The target was the phosphopantetheine attachment site from Kibdelosporangium aridum.

Target sequence: MDSIEDAVVRIVTKEAQEYTGGPVTMDTELGSGGLGLSSLGLIRVLVCIEDELDADFDDEQVMSANIRTVRDIVSIARDCAGSLS

Starting minibinder sequence: NKPPSFEEIEELREIGDRAADEMEEIDGKEVSEKDRRIARWFAYFLYRYYEEKGRLESFEEVFEDLKKLFPGWSDEAIRAFILIVYDFILNQ

Structure prediction before any mutation:
Amino acid sequence: MDSIEDAVVRIVTKEAQEYTGGPVTMDTELGSGGLGLSSLGLIRVLVCIEDELDADFDDEQVMSANIRTVRDIVSIARDCAGSLS
Amino acid sequence: NKPPSFEEIEELREIGDRAADEMEEIDGKEVSEKDRRIARWFAYFLYRYYEEKGRLESFEEVFEDLKKLFPGWSDEAIRAFILIVYDFILNQ
Repeated sequence: MDSIEDAVVRIVTKEAQEYTGGPVTMDTELGSGGLGLSSLGLIRVLVCIEDELDADFDDEQVMSANIRTVRDIVSIARDCAGSLS
Repeated sequence: NKPPSFEEIEELREIGDRAADEMEEIDGKEVSEKDRRIARWFAYFLYRYYEEKGRLESFEEVFEDLKKLFPGWSDEAIRAFILIVYDFILNQ
């Protein structure tokens, strides 16, 4: 399993502690139709991922991604981790 | 459901900066570069909530959330931040 995918799933799952709707997958919605993360919860997830990857996501990257699902966060994290290639 | 336009992204960045500037003016101290990014993200996610739900997120919930993100800032500064962002959202 991809280590970035594992980290994102772990962080998102930790923030969504009240969620009991089954396994978290790449297609799981982050907001009210899925995990129910608040604006604070989404920001906490992004900050935790930055800390784990030692990265700084910029505003355009976060806003233009139109973040809705776990996959969207994984995509941002992968792009950031792969920028040195 | 629709991603914001480039113009909307730039406006949201400007509003987040404006709201952070107001916090600095009220409390007489600087918002760090990291906290400015978080302020811009917060303005964006508040806007996203409004676009998705057709209503503003609860002021009380946002106030408590923002206090957790910016614990060293006065209640007046936090309130001013939220009001600036809400004014922008409601005038779109």

All structures and binding effects were predicted rather than measured, and could be mistaken.

The first mutant carried Lys34→Arg in the binder's second helix, where the lysine only grazed the target's Val47 and Asp51. The mutation probably made no difference to binding. Arginine formed a salt bridge with Asp51, which apparently added little, and the parent sequence was kept.

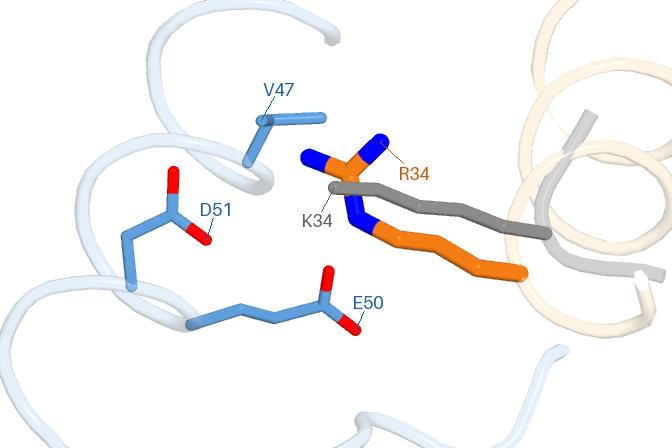
Lys34→Arg, with the old side chain in gray, the new one in orange, and target residues Val47, Glu50 and Asp51 in blue. Here and below, any dashes link polar atoms that lie close in one sampled model; some don't hold up in repeat predictions, and the text doesn't count them.

Trp41→Tyr changed a second-helix residue that lay against the target's Leu46, Glu50, Phe57, Asp59 and Val62. With tyrosine in place, the binder appeared in the predictions to outbind the parent sequence by a wide margin. Tyr41 packed against Ile43, Leu46, Asp59 and Val62 and hydrogen-bonded to Glu50, while the binder's Asp65 gained a salt bridge with target Arg44. The smaller ring may have fitted this greasy, acid-edged patch better. This mutant became the parent sequence.

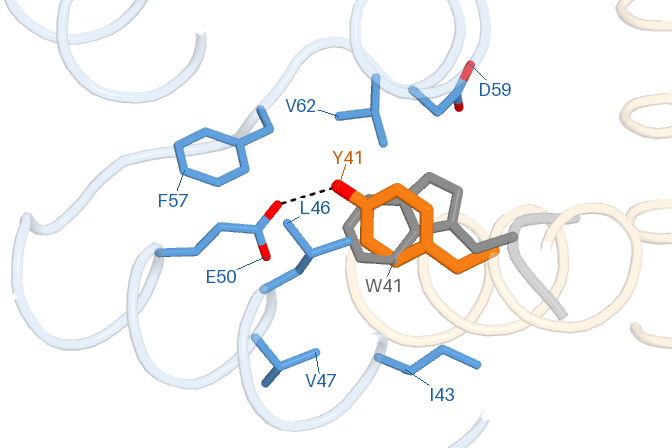
Trp41→Tyr amid target residues Ile43, Leu46, Glu50, Phe57, Asp59 and Val62.

Arg13→His, in the first helix, replaced a side chain that made salt bridges with the target's Asp59 and Glu60 and rested on Glu60 and Met63. It rendered the binder less potent in predicted binding. Histidine hydrogen-bonded to Asp59 and still touched Glu60, but being shorter and mostly neutral, it probably could not replace the salt bridges.

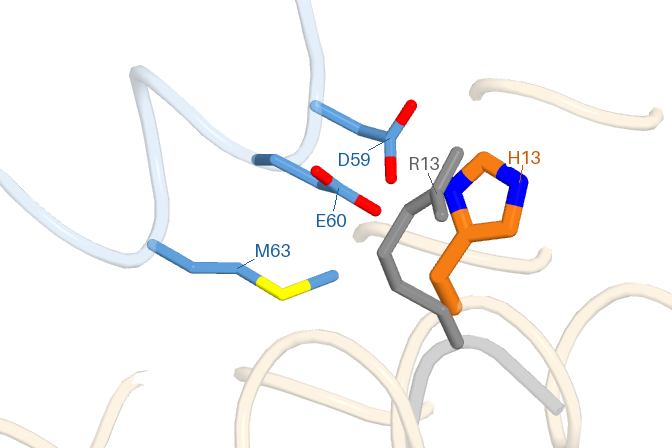
Arg13→His beside target residues Asp59, Glu60 and Met63.

Glu8→Met altered a first-helix position with no lasting target contact. The mutant's computed affinity roughly matched that of the parent sequence, which was retained. Methionine also stayed clear of the target, the likely reason that swapping a charge for a hydrophobic group mattered so little.

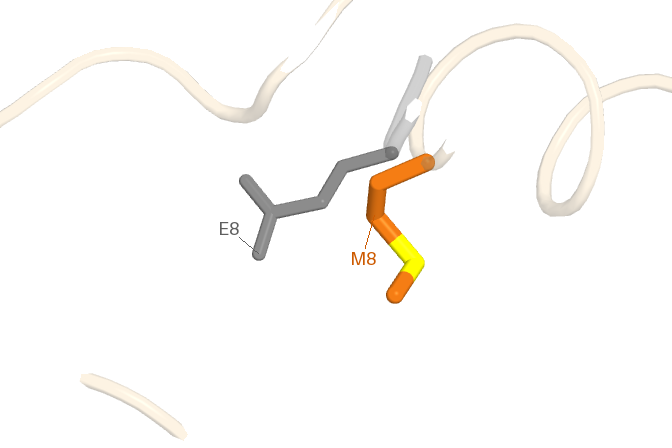
Glu8→Met, with no target residue near enough to be shown.

Arg13→Tyr put an aromatic ring in place of the arginine that paired with the target's Asp59 and Glu60. Upon this mutation, the complex was predicted to form far less readily. Tyrosine only leaned on Asp59, leaving Glu60 and Met63. As with histidine, the missing positive charge was a plausible cause.

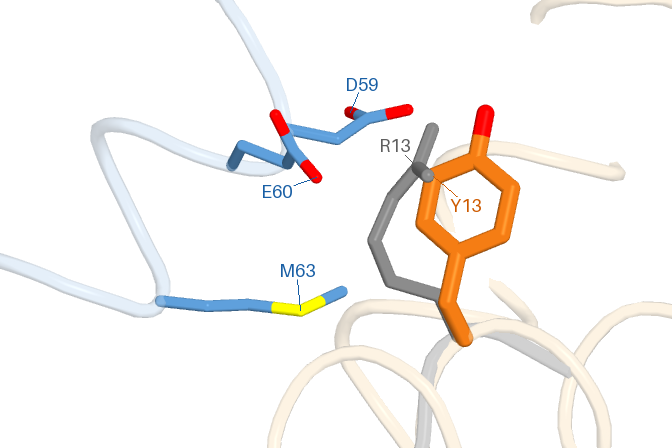
Arg13→Tyr near target residues Asp59, Glu60 and Met63.

Tyr41→Lys exchanged the ring that touched the target's Ile43, Leu46, Asp59 and Val62 and hydrogen-bonded to Glu50. With lysine in place, the target was engaged worse in the model than by the parent sequence. Lysine made a salt bridge with Glu50 and a hydrogen bond to the Phe57 backbone, but no longer covered Ile43 or Leu46, and the binder's Arg37 lost hold of Glu50. The new polar contacts apparently did not repay these losses.

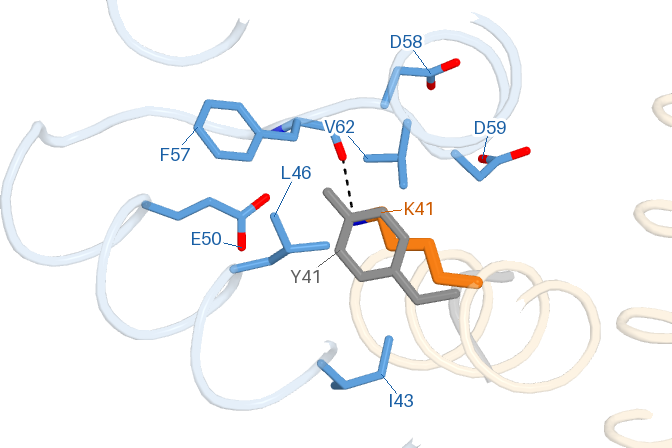
Tyr41→Lys among target residues Ile43, Leu46, Glu50, Phe57, Asp59 and Val62.

Arg37→Val, in the second helix, removed a side chain that packed and formed salt bridges with the target's Glu50 and Asp56. This probably left binding about unchanged, and the parent sequence stood. Valine merely brushed Asp59, and the hydrogen bond from binder Tyr41 to Glu50 disappeared too. The contacts did not explain why so much could be lost at no evident cost.

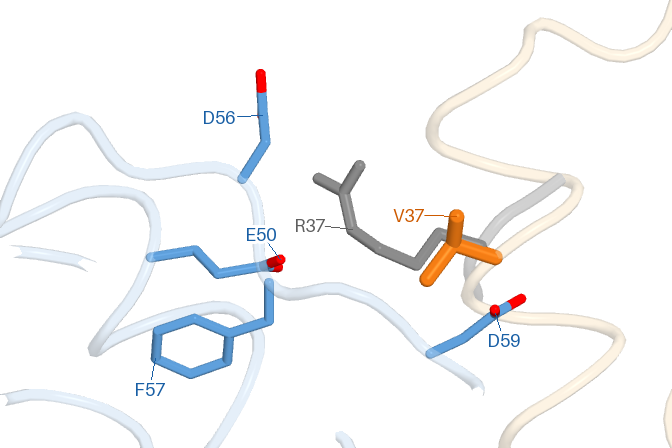
Arg37→Val with target residues Glu50, Asp56, Phe57 and Asp59.

Ile9→Leu reshaped a first-helix side chain that sat against the target's Met63 and Ser64. With leucine there, the binder appeared to fall far short of the parent sequence in predicted binding. Leucine kept Met63 but lost Ser64. Isoleucine's branching close to the backbone may have suited this spot, although the modest contact changes hardly accounted for so large a drop.

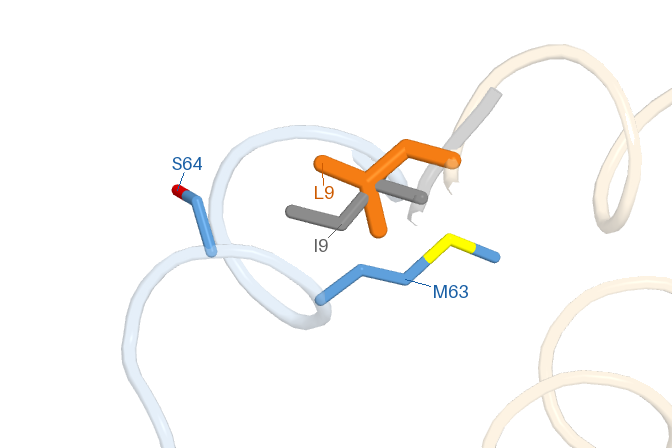
Ile9→Leu against target residues Met63 and Ser64.

Phe45→Val shrank a second-helix residue that packed against the target's Ser39, Leu42, Leu46 and Val62, with its backbone hydrogen-bonded to Ser39. The mutation made the binder less potent by prediction. Valine touched only Ser39 and Ile43, and was presumably too short to fill the hydrophobic surface that the ring had covered.

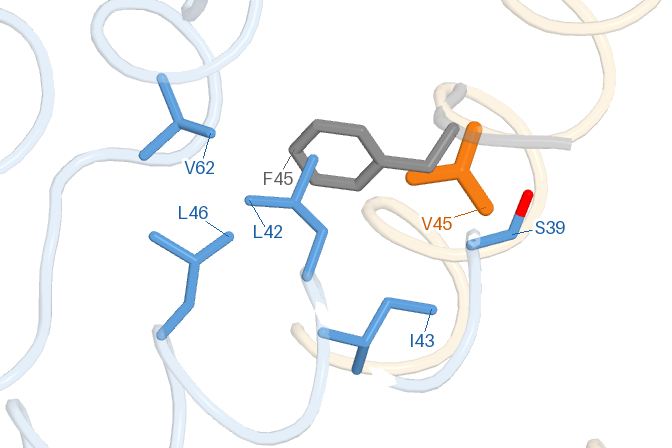
Phe45→Val facing target residues Ser39, Leu42, Ile43, Leu46 and Val62.

Lys53→Asn, late in the second helix, replaced a lysine that hydrogen-bonded to Ser32 in a target loop. Computed affinity increased relative to the parent sequence. Asparagine scarcely reached Ser32, but the binder's Glu52 gained a salt bridge with target Arg68, and binder Arg48 moved its hydrogen bond from target Asn66 to the Ile67 backbone. The benefit may have been indirect, perhaps from removing a positive charge that competed for Glu52. This mutant, which also carried Tyr41, became the parent sequence.

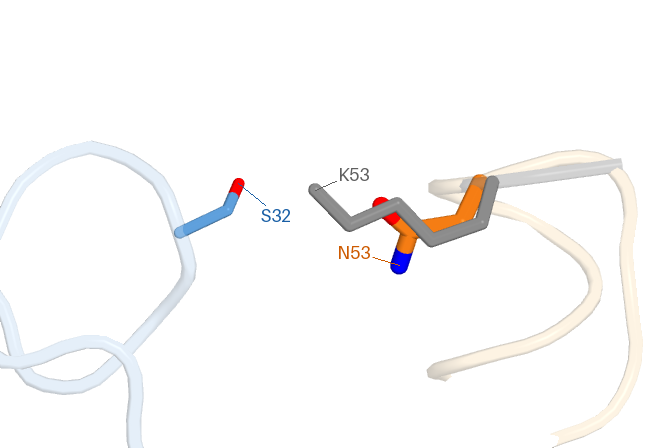
Lys53→Asn next to target residue Ser32.

Arg13→Phe replaced the arginine that lay along the target's Asp59, Glu60 and Met63 and made salt bridges with the acids. Upon this change, the modelled complex formed much less readily. Phenylalanine preserved the packing against the same residues but not the salt bridges, strengthening the inference that this position needed charge as well as bulk.

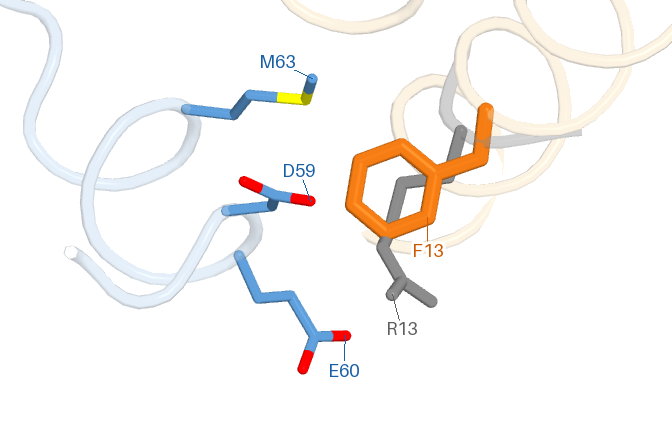
Arg13→Phe alongside target residues Asp59, Glu60 and Met63.

Leu66→Met changed a third-helix residue that only skimmed the target's Leu40. With methionine in place, the target was predicted to be engaged less well than by the parent sequence. Methionine made no steady contact. Farther away, binder Arg13 lost its salt bridge with target Glu60, and binder Glu10 came close to that like charge, suggesting a shift in how the binder sat.

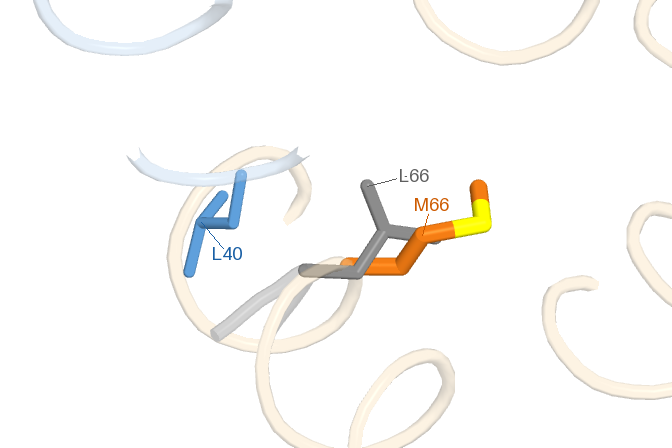
Leu66→Met near target residue Leu40.

Asp65→Met, also in the third helix, replaced an acid that rested on the target's Leu40 and paired with its Arg44. The mutation probably impaired binding severely. Methionine still touched Leu40 but could not form the salt bridge, and the link from binder Glu52 to target Arg68 vanished as well. Hydrophobic contact seemed a poor substitute for a negative charge here.

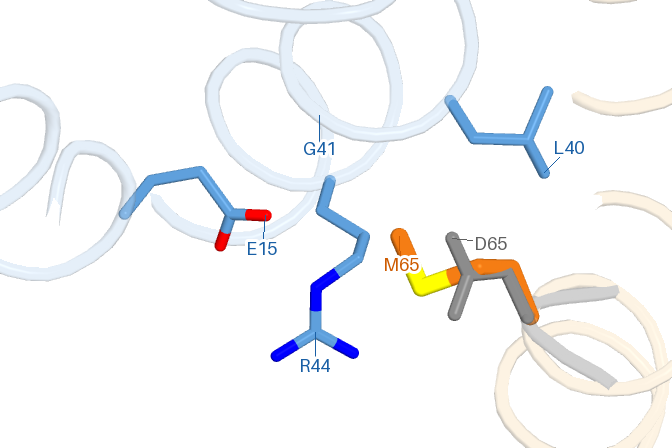
Asp65→Met with target residues Glu15, Leu40, Gly41 and Arg44.

Leu46→Glu altered the binder's own Leu46, a second-helix residue that packed against target Ser39. With glutamate in place, the binder appeared to match the parent sequence in predicted binding, and the mutation was not adopted. Glutamate hydrogen-bonded to Ser39, whose small, polar side chain apparently accepted either kind of partner.

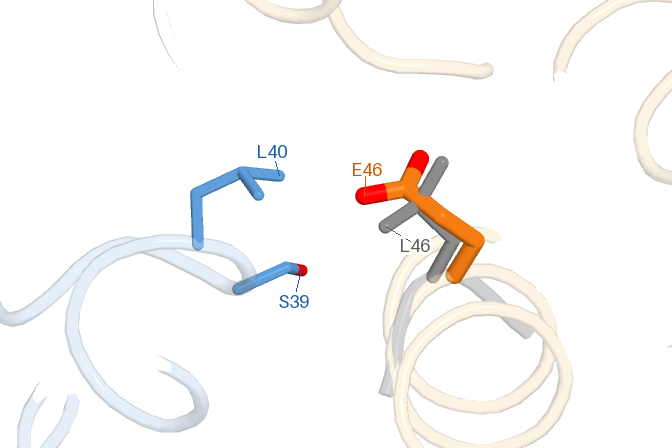
Leu46→Glu beside target residues Ser39 and Leu40.

Arg40→Glu reversed the charge of a second-helix residue that lay against the target's Asp59 in a salt bridge. It rendered the binder far less potent in the predictions. Glutamate put a like charge near Asp59, and the binder's Ile9 and Arg13 lost their packing with target Ser64 and Glu60, respectively. Repulsion likely disturbed the pose, even though binder Arg37 took over the pairing with Asp59.

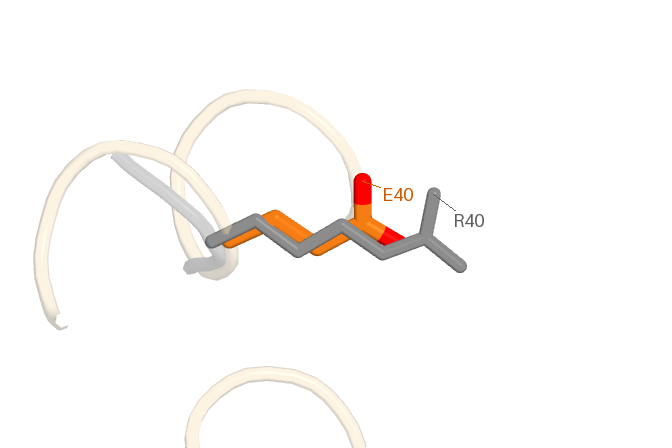
Arg40→Glu, with the old binder overlaid on the new pose and no target residue near enough to be shown.

Tyr41→Glu placed an acid where the ring had contacted the target's Ile43, Leu46, Glu50, Asp59 and Val62. Expected affinity decreased sharply relative to the parent sequence. Glutamate touched only Asp59 and Val62. Like lysine, it left Ile43 and Leu46 without their partner, and its negative charge among the target's acids may explain why it fared worse still.

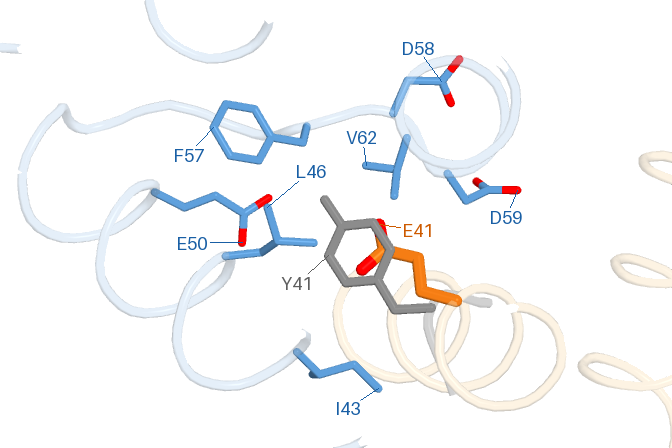
Tyr41→Glu surrounded by target residues Ile43, Leu46, Glu50, Phe57, Asp59 and Val62.

The best design overall carried Trp41→Tyr and Lys53→Asn. It was predicted to bind far better than the starting design, with a confidently modelled interface.

Final sequence: NKPPSFEEIEELREIGDRAADEMEEIDGKEVSEKDRRIARYFAYFLYRYYEENGRLESFEEVFEDLKKLFPGWSDEAIRAFILIVYDFILNQ

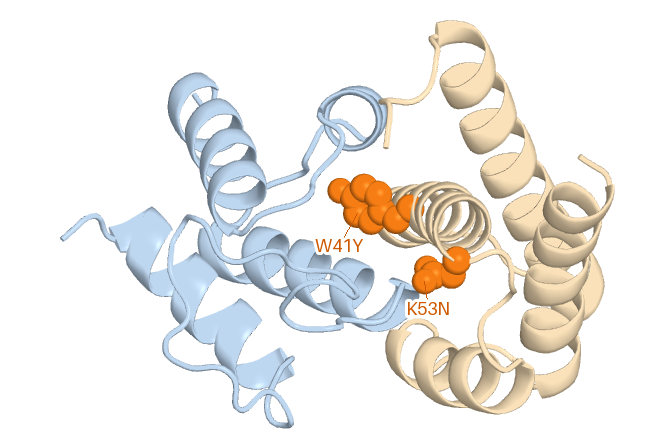
The final complex, with the target in pale blue, the binder in pale orange, and the side chains of Trp41→Tyr and Lys53→Asn as orange spheres.

The predictions favored a binder that covered the target's hydrophobic patch of Leu42, Ile43, Leu46 and Val62 with aromatic rings. Binder position 41 did best with tyrosine, ahead of tryptophan and either charged residue, and position 45 preferred phenylalanine to the smaller valine. Around this core, the models favored arginines at binder positions 13 and 40 facing the target's acidic Asp59 and Glu60, and aspartate at 65 facing its Arg44. They also preferred isoleucine at 9, against target Met63 and Ser64, along with asparagine at 53 and leucine at 66, both of which seemed to act indirectly. Binder positions 8, 34, 37 and 46 tolerated the substitutions tried, so not every salt bridge counted. The changes to avoid, by these predictions, were an acid at 40 or 41, a neutral ring at 13, loss of the charge at 65, and even the conservative swap to leucine at 9.